The target was a bacterial protein containing a THAP4-like heme-binding beta-barrel domain. Its binding site spanned several strands and their neighboring loops, a surface rich in aromatic side chains with charged and polar groups among them. Every structure and binding outcome described here was computed, not measured.

Target sequence: MGYSPAMSKASFATSMQPGGVHHTLAQMVGTWRGRARTWFEPEVLADESDIRGTIRPALEGRFLIHEYSARLQDKPFSGIALLGYHVDLERFETAWVDSFHTGTSIMFSHGARAQAEDQRDMQLTALGSYAVPGSEPWGWRTEIHQPEQDHLIITYFNLMPGGGAESKAVEFDYRRDAP

Starting binder, a three-helix minibinder of 77 residues: DDDDEEDDALLIMAAGLFQAESFLDDDGDGDSPATKSFISLMRRAIERLSNSSNSSSSRFQTAKSRLREMLREFSQQ

Modelled complex:
């Protein structure tokens, strides 16, 4: 039943220690400012605006809440994301709402920890989906990279069903706000 | 090959523009710059979908129909 002491049992307390996933996610906490970019066609930038956001811990660090506002075609939009890591399933889990990108839907996404471990600077990766009229659901992948303590990049990819094309759709390119 | 990539790009563009419906719906001013900009994007998308060699396909017809519906909703005239 039990294992040797060398095999760590997954737990929230262990995950919060240096080297654990919750500890790593906590590095995203802060106030952020930067640029929001949107592509409607692959490789063709459609919009770029200032974004302001905060990422704060919730429920004693079990989750992060990312809140932000920006503009698209000079009209304000905002979003809220709950970000987490399910310790027992070893996967990232997110719930996202955004006044442009999700409308009145809540997008749930998840991604295995192993998918992030092979990627440099990746804090989180998760795959969700959304309905498109007359089609199977399309995929929507979130990647969060933090190449430096003061540089955080959230990228969203649009995935056609059936192994079709995928393309970058949204990028929040943040610098830590330290006035 | 090139046609497949262009067709994918057009369907991706349409899917992105479908998101604008809820976004623009909370704007009481149909003359707003954002509404006019999205109307222009939707019209251009319909034109490009119509000019594709796959214009009669089910996916293209559905995309065009949806964009035309949105145009009727958000155009003031």
């Amino acid at each position: 039943m039990g294992y040797s002491p060398a095999m760590s049992k997954a737990s929230f307390a262990t995950s919060m220690q240096p080297g654990g996933v919750h500890h790593t996610l906590a590095q995203m906490v802060g106030t952020w400012r930067g640029r929001a970019r949107t592509w409607f066609e692959p490789e063709v930038l459609a919009d770029e605006s200032d974004i302001r956001g905060t990422i704060r811990p919730a429920l004693e660090g079990r989750f992060l809440i990312h809140e932000y506002s920006a503009r698209l075609q000079d009209k304000p939009f905002s979003g809220i994301a709950l970000l987490g890591y399910h310790v027992d399933l070893e996967r990232f889990e997110t719930a996202w709402v955004d006044s442009f990108h999700t409308g009145t839907s809540i997008m749930f996404s998840h991604g295995a920890r192993a998918q992030a471990e092979d990627q440099r600077d990746m804090q989180l990766t998760a795959l969700g989906s959304y309905a498109v009229p007359g089609s199977e659901p399309w995929g929507w992948r979130t990647e969060i990279h933090q190449p430096e303590q003061d540089h955080l990049i959230i990228t969203y990819f649009n995935l056609m069903p059936g192994g079709g094309a995928e393309s970058k759709a949204v990028e929040f390119d943040y610098r830590r706000d330290a006035p | 090959d090139d046609d497949d990539e262009e067709d994918d790009a057009l369907l991706i563009m349409a899917a992105g523009l479908f998101q604008a419906e809820s976004f623009l719906d909370d704007d009481g001013d149909g003359d707003s710059p954002a509404t006019k900009s999205f109307i222009s994007l939707m019209r251009r998308a319909i034109e490009r979908l119509s000019n594709s060699s796959n214009s009669s396909s089910s996916r293209f017809q559905t995309a065009k129909s949806r964009l035309r519906e949105m145009l009727r909703e958000f155009s003031q005239q």

The binder's first helix made most of the contacts, running from target Met160 and Trp138 past Phe40 to Phe100 and Leu72. The second helix lay against target Phe40 and Gln73, and the third reached Pro133. Each variant was built on the current lead, initially this starting design, and compared with it.

The first variant changed Ala20 to Asp, Phe23 to Trp and Arg59 to Ala. Phe23 had nestled among target Leu72, Lys75, Pro76, Phe77 and Phe100, while Ala20 had grazed target Phe100 and Arg59 target Met160. Predicted affinity decreased sharply, and no reliable complex emerged. A charge beside an aromatic ring or an oversized indole could have been responsible, but the effects could not be separated.

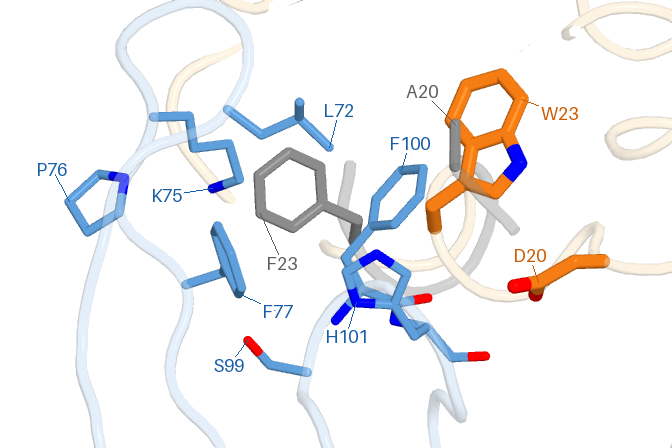
Phe23 to Trp and Ala20 to Asp, overlaid on the earlier pose near target Leu72, Lys75, Phe77 and Phe100, with old side chains gray, new ones orange and target residues blue. Each close-up shows one of several predicted models, with close polar atoms joined by dashes; some don't hold up in repeat predictions, and the text doesn't count them.

Next came Phe18 to Tyr, Ala20 to Tyr and Phe38 to His. Phe18 had rested on target Val132 and Pro133, Ala20 lay near target Phe100, and Phe38 had contacted target Phe40, Leu72, Gln73 and Phe100. The decrease in predicted affinity was large, and the binder's placement was uncertain. Tyrosine may have crowded position 20, or the more polar rings at 18 and 38 may have suited their greasy partners poorly.

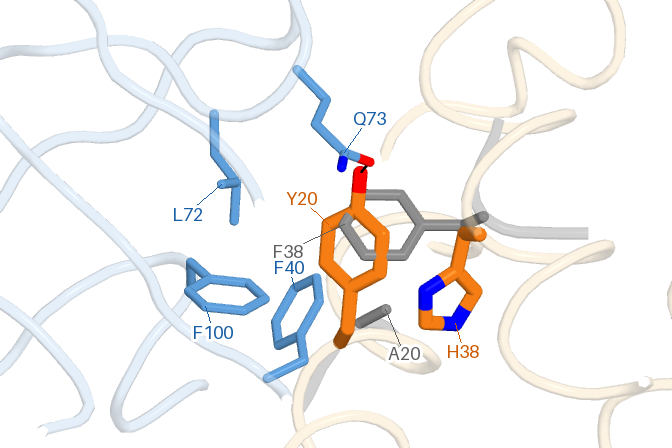
Ala20 to Tyr and Phe38 to His, with target Phe40, Leu72, Gln73 and Phe100.

Another variant combined Asp8 to Val, Gln19 to Asp and Phe38 to Gln. Asp8 had lain against target Met160 and Ala165. Gln19 had touched target Phe100 and His101, hydrogen bonding to the latter's backbone, and Phe38 adjoined target Phe40. Predicted affinity fell steeply, leaving no dependable pose. Aspartate is shorter than glutamine and lacks its hydrogen bond donor, and an amide at 38 replaces nonpolar surface, so either was a plausible cause.

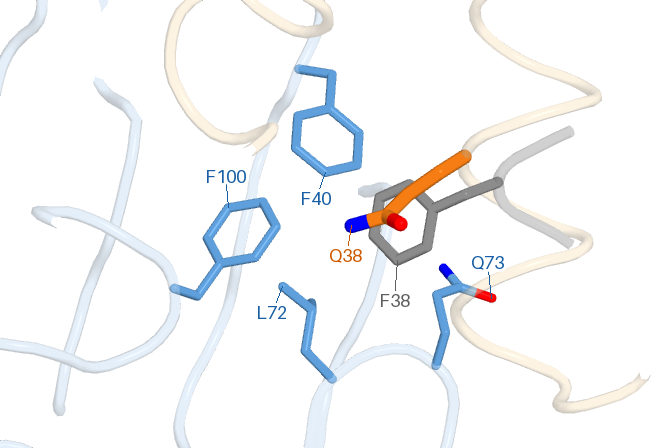
Phe38 to Gln, overlaid on the earlier pose beside target Phe40, Leu72, Gln73 and Phe100.

The mutations Ala20 to Gly, Asp27 to Glu and Ala34 to Leu followed. Ala20 and Asp27 had only brushed target Phe100 and Lys75, respectively, whereas Ala34 sat against target Gln73 and Lys75. Predicted affinity decreased greatly. Leu34 added contact with target Leu72 and Glu27 found no stable partner, while binder Met13 lost its backbone hydrogen bond to target Phe40 and binder Leu17 left that ring. A bulkier residue at 34, or a helix-loosening glycine at 20, may have shifted the binder.

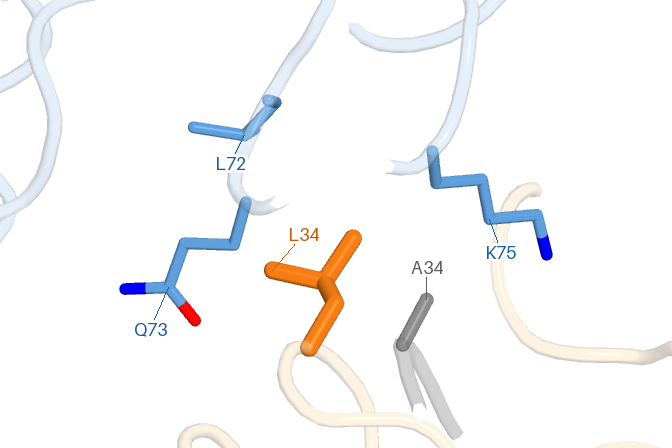
Ala34 to Leu, with target Leu72, Gln73 and Lys75.

Met13 to Thr was then paired with Ala34 to Gly. Met13 had contacted target Phe40 and Glu41, with a backbone hydrogen bond to Phe40, and Ala34 had met target Gln73 and Lys75. Predicted affinity was essentially unchanged. Thr13 kept both neighbors without the hydrogen bond, and Gly34 made only faint contact. A new hydrogen bond from binder Ser22 to the backbone of target Phe100 may have compensated. The variant was not adopted.

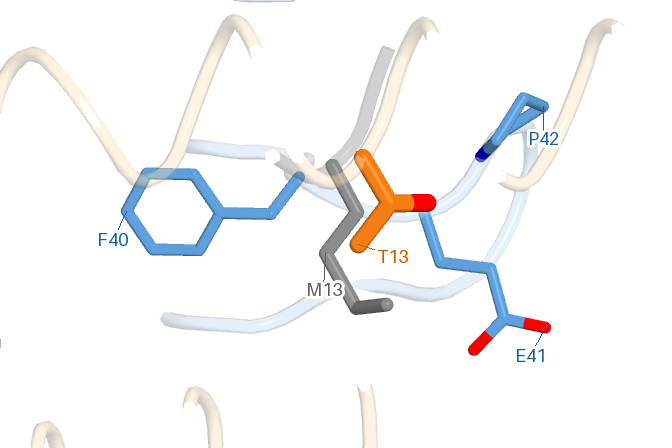
Met13 to Thr, with target Phe40, Glu41 and Pro42.

Met13 to Thr was also tried with Gly16 to Ser. Like Met13, Gly16 lay beside target Phe40, though it scarcely touched that residue or target Phe100. Predicted affinity increased, and this variant became the current lead. Thr13 retained contact with target Glu41, while Ser16 packed against target Phe40 and hydrogen bonded to its backbone. Serine probably filled a gap and steadied the helix. The previous result with Thr13 pointed toward position 16, although neither mutation was tested alone.

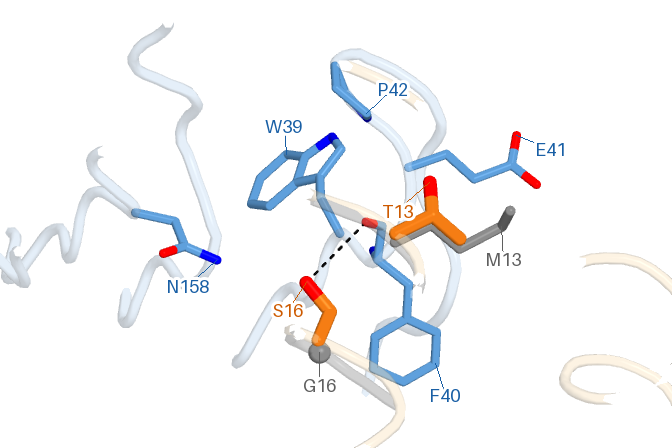
Met13 to Thr and Gly16 to Ser, with target Trp39, Phe40, Glu41, Pro42 and Asn158.

On this lead, a variant changed Asp8 to Ala, Ala15 to Gln and Ala34 to Gly. Asp8 had contacted target Met160 and Ala165, Ala15 the ring of target Trp138, and Ala34 the region of target Gln73. There was a decrease in predicted affinity. Ala8 and Gly34 made little contact, while Gln15 reached target Tyr130, Val132 and Trp138. However, binder Leu11 lost target Trp138, and binder Phe18 lost target Val132 and Pro133. The longer glutamine appeared to displace its hydrophobic neighbors.

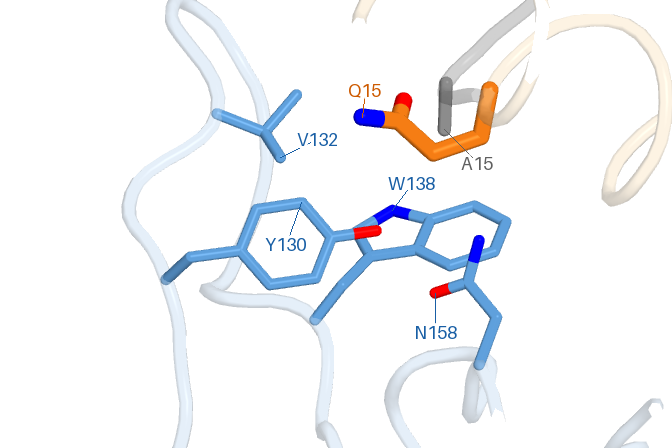
Ala15 to Gln, with target Tyr130, Val132, Trp138 and Asn158.

Ala15 to Gln and Ala34 to Gly were then applied with Asp8 retained, again altering the small residues facing target Trp138 and Gln73. Predicted affinity dropped markedly. Gln15 touched target Val132 and Trp138, and binder Leu11 and Phe18 lost the same partners. Ala8 had thus apparently softened the previous loss, for reasons the contacts did not make clear.

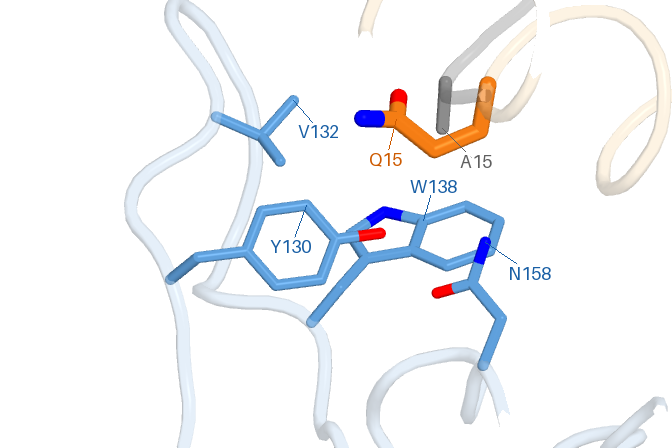
Ala15 to Gln, near target Tyr130, Val132, Trp138 and Asn158.

A further variant joined Ala15 to Gln with Asp26 to Glu. Ala15 had rested on target Trp138, and Asp26 had formed a salt bridge with target Lys75. Predicted affinity decreased. Glu26 preserved the charge but not the bridge. Gln15 spread over target Tyr130, Val132 and Trp138, and binder Leu11 and Phe18 again lost their packing there, which a new hydrogen bond from binder Gln19 to target Asn158 seemingly failed to offset.

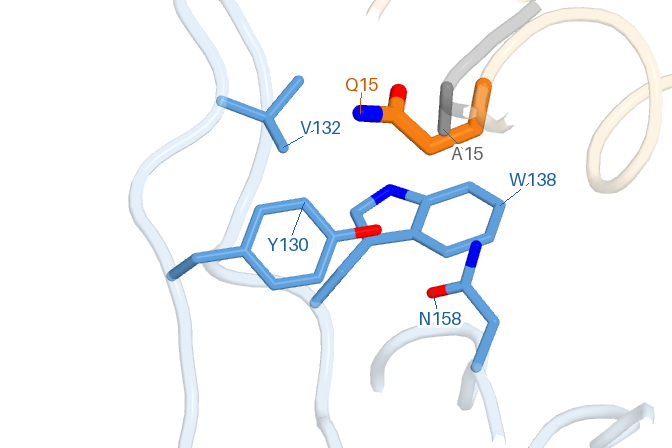
Ala15 to Gln, alongside target Tyr130, Val132, Trp138 and Asn158.

Ser16 to Val was combined with Phe18 to Met. Ser16 had packed and hydrogen bonded at target Phe40, and Phe18 had covered target Val132 and Pro133. A large decrease in predicted affinity resulted. Val16 still touched target Phe40 without the hydrogen bond, Met18 kept only target Pro133, and binder Leu17 and Gln19 lost their earlier packing. Branched valine may have fitted awkwardly, and flexible methionine may have been a poor substitute for a flat ring.

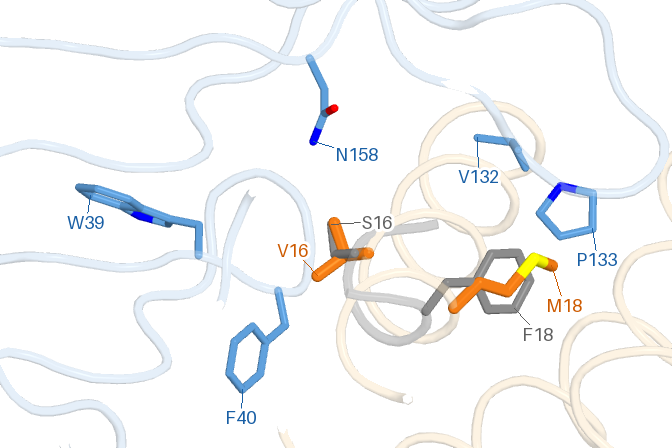
Ser16 to Val and Phe18 to Met, with target Trp39, Phe40, Val132, Pro133 and Asn158.

The next variant carried Ser22 to Ala, Ser37 to Leu and Phe38 to Ile. Ser22 had skimmed target Gly103 and Thr104, Ser37 had hydrogen bonded to target Gln73, and Phe38 had spanned target Phe40, Leu72, Gln73 and Phe100. Predicted affinity increased, making this the current lead. Ala22 remained peripheral, Leu37 reached target Ala46, and Ile38 packed only on target Phe40.

The surrounding interface rearranged. Binder Pro33 met target Asp74, and backbone hydrogen bonds linked binder Phe23 to target Lys75 and binder Ala34 to target Gln73 and Asp74. Binder Ser16 now hydrogen bonded to target Asn158 in place of Phe40, and binder Gln19 lay against target Tyr130 and Trp140. A smaller but still nonpolar residue at 38 may have let the helices settle closer, though the gain belonged to the three mutations together.

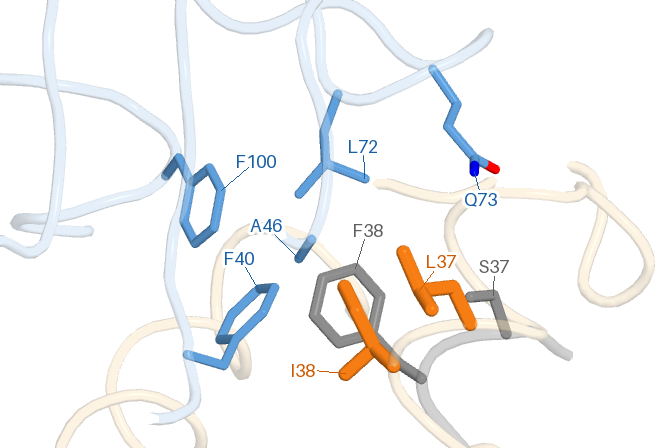
Phe38 to Ile and Ser37 to Leu, with target Phe40, Ala46, Leu72, Gln73 and Phe100.

Ala34 to Gly and Asn51 to Ala were introduced into this lead. Besides its backbone hydrogen bonds, Ala34 had packed on target Leu72 and Lys75, while Asn51 had no lasting partner. Predicted affinity held steady, and the lead was kept. Gly34 preserved only the bond to target Asp74, and Ala51 stayed clear of the target. Binder Thr35 gained a hydrogen bond to target Lys75, perhaps balancing the losses.

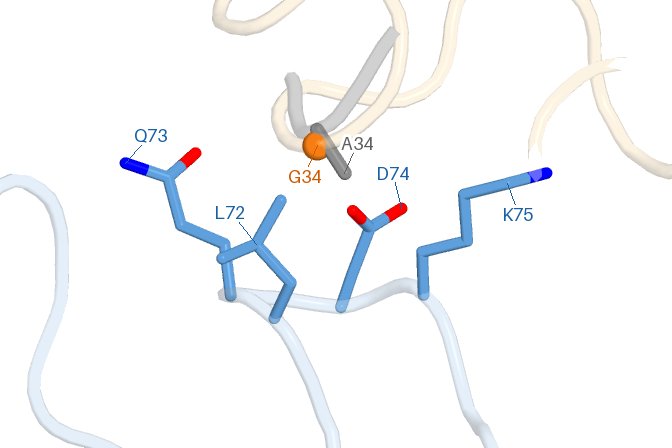
Ala34 to Gly, with target Leu72, Gln73, Asp74 and Lys75.

Ala15 to Gln was next accompanied by Met70 to Lys. Ala15 had contacted target Trp138, and Met70 lay outside the interface. This pairing decreased predicted affinity. Lys70 did not engage the target, while Gln15 again occupied target Tyr130, Val132 and Trp138 at the expense of binder Leu11 and Phe18. That exchange was a likely cause, although lysine could also have disturbed the binder's own fold.

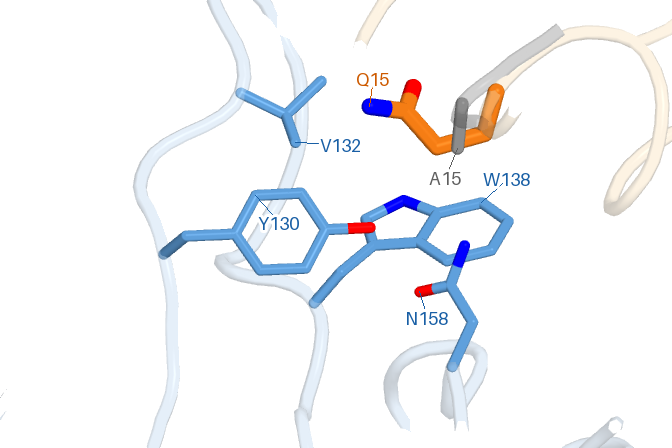
Ala15 to Gln, shown with target Tyr130, Val132, Trp138 and Asn158.

Another variant changed Ser16 to Gly, Gln19 to Ala and Thr62 to Gln. Ser16 had engaged target Phe40 and Asn158, Gln19 target Tyr130 and Trp140, and Thr62 target Pro133. Predicted affinity decreased severely, and no trustworthy pose was obtained. Trimming two side chains on the same helical face probably hollowed out the interface, though Gln62 may have contributed.

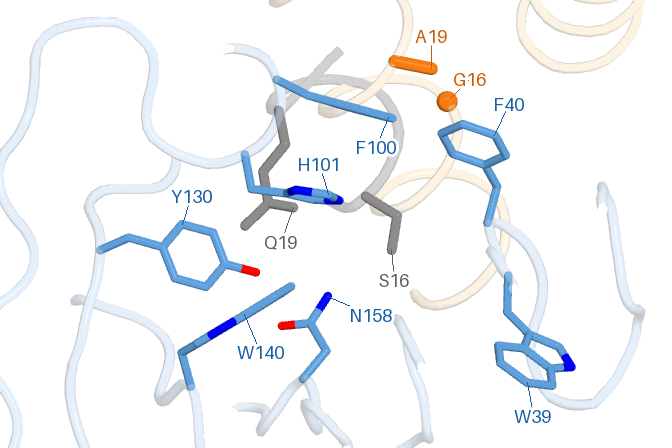
Gln19 to Ala and Ser16 to Gly, overlaid on the earlier pose near target Phe40, Tyr130, Trp140 and Asn158.

Ser16 to Met came with Leu37 to Ala. Ser16 had sat between target Phe40 and Asn158, and Leu37 against target Ala46. Little change in predicted affinity followed, so the lead stood. Met16 reached target Phe40, Trp140 and Ala169, and Ala37 touched target Gln73. The unbranched methionine seemed to find room, its added packing possibly making up for lost hydrogen bonds, including that from binder Ala34 to target Gln73.

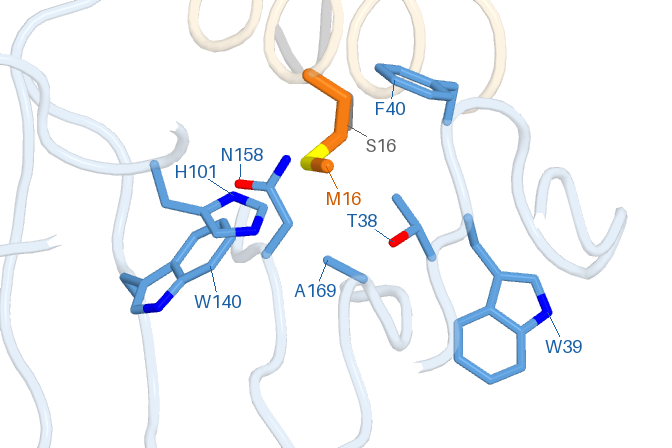
Ser16 to Met, with target residues including Phe40, Trp140, Asn158 and Ala169.

Ala15 to Gln was also combined with Ser56 to Asp and Arg59 to Pro. Ala15 had lain on target Trp138, the loop residue Ser56 had no regular partner, and Arg59 had grazed target Ser135 and Met160. Predicted affinity stayed about level, and the variant was not retained. Neither Asp56 nor Pro59 held a target contact. Gln15 made its familiar contacts, while binder Leu11 lost target Trp138, binder Phe18 lost target Val132, and binder Ser16 lost its hydrogen bond. The contacts did not clearly explain why glutamine was tolerated here.

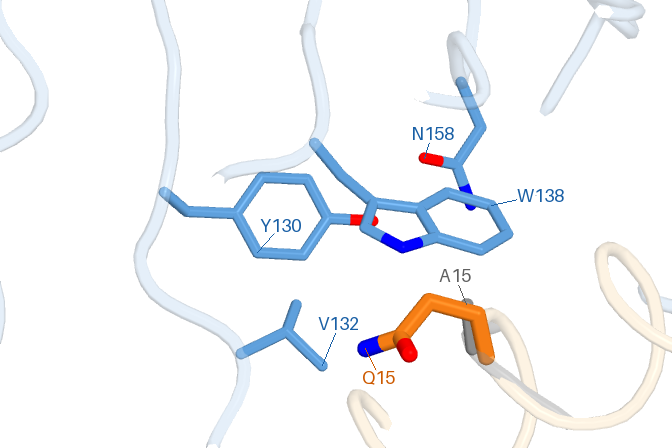
Ala15 to Gln, beside target Tyr130, Val132, Trp138 and Asn158.

Asp25 to Gly and Asp26 to Glu altered two adjacent acids. Asp25 had made no consistent contact, and in this lead Asp26 only brushed target Lys75. Predicted affinity was much the same. Gly25 stayed off the target, Glu26 lightly touched target Lys75 and Ser99, and binder Ala20 slipped from target Phe100. With no salt bridge left to lose at 26, this edge appeared permissive.

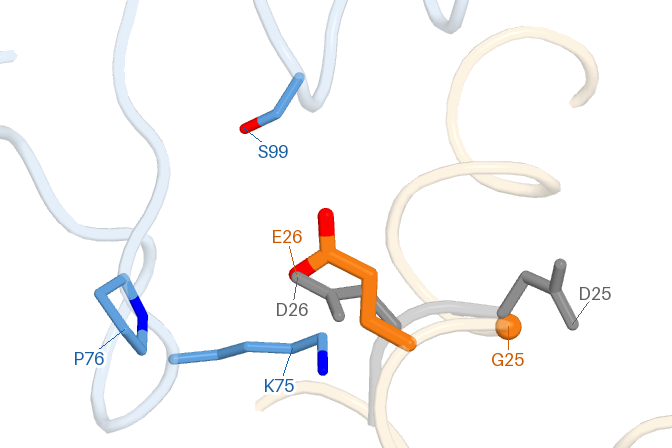
Asp26 to Glu and Asp25 to Gly, with target Lys75, Pro76 and Ser99.

The best design overall therefore carried Met13 to Thr, Gly16 to Ser, Ser22 to Ala, Ser37 to Leu and Phe38 to Ile. Its interface was modelled with confidence, and its predicted affinity exceeded that of the starting design.

Final binder sequence: DDDDEEDDALLITAASLFQAEAFLDDDGDGDSPATKLIISLMRRAIERLSNSSNSSSSRFQTAKSRLREMLREFSQQ

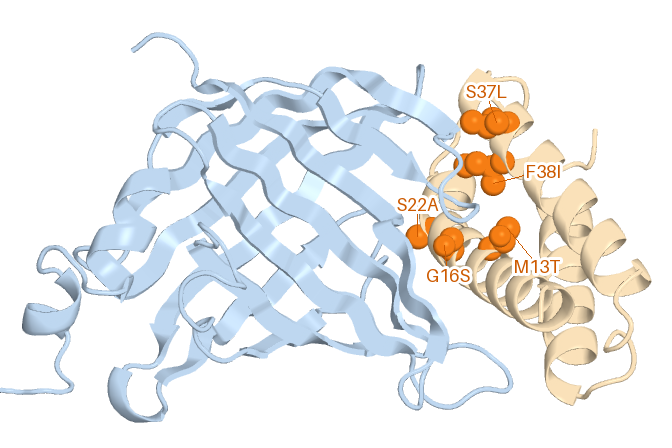
The whole final complex, with the target pale blue, the binder pale orange and side chains differing from the start as orange spheres.

The predictions favored a first helix that fitted closely over the target's aromatic surface. Binder Leu11, Ile12 and a small Ala15 covered target Trp138, the ring of binder Phe18 rested on target Val132 and Pro133, and binder Phe23 sat among target Leu72, Phe77 and Phe100. Position 16 accommodated serine or methionine beside target Phe40, while position 19 suited a glutamine long enough to reach target Tyr130 and Trp140. Alanine at 20, a small residue at 34 and nonpolar isoleucine at 38 completed the fit, with binder Arg44 and Arg48 pairing with target Glu41.

The predictions generally disfavored glutamine at 15, which gained contacts while its neighbors lost theirs. Replacing Phe18, Gln19, Ala20 or Phe23, or placing valine at 16, leucine at 34 or a polar residue at 38, also accompanied large predicted losses. Because those mutations came in combinations, each remained a caution and not an established cause.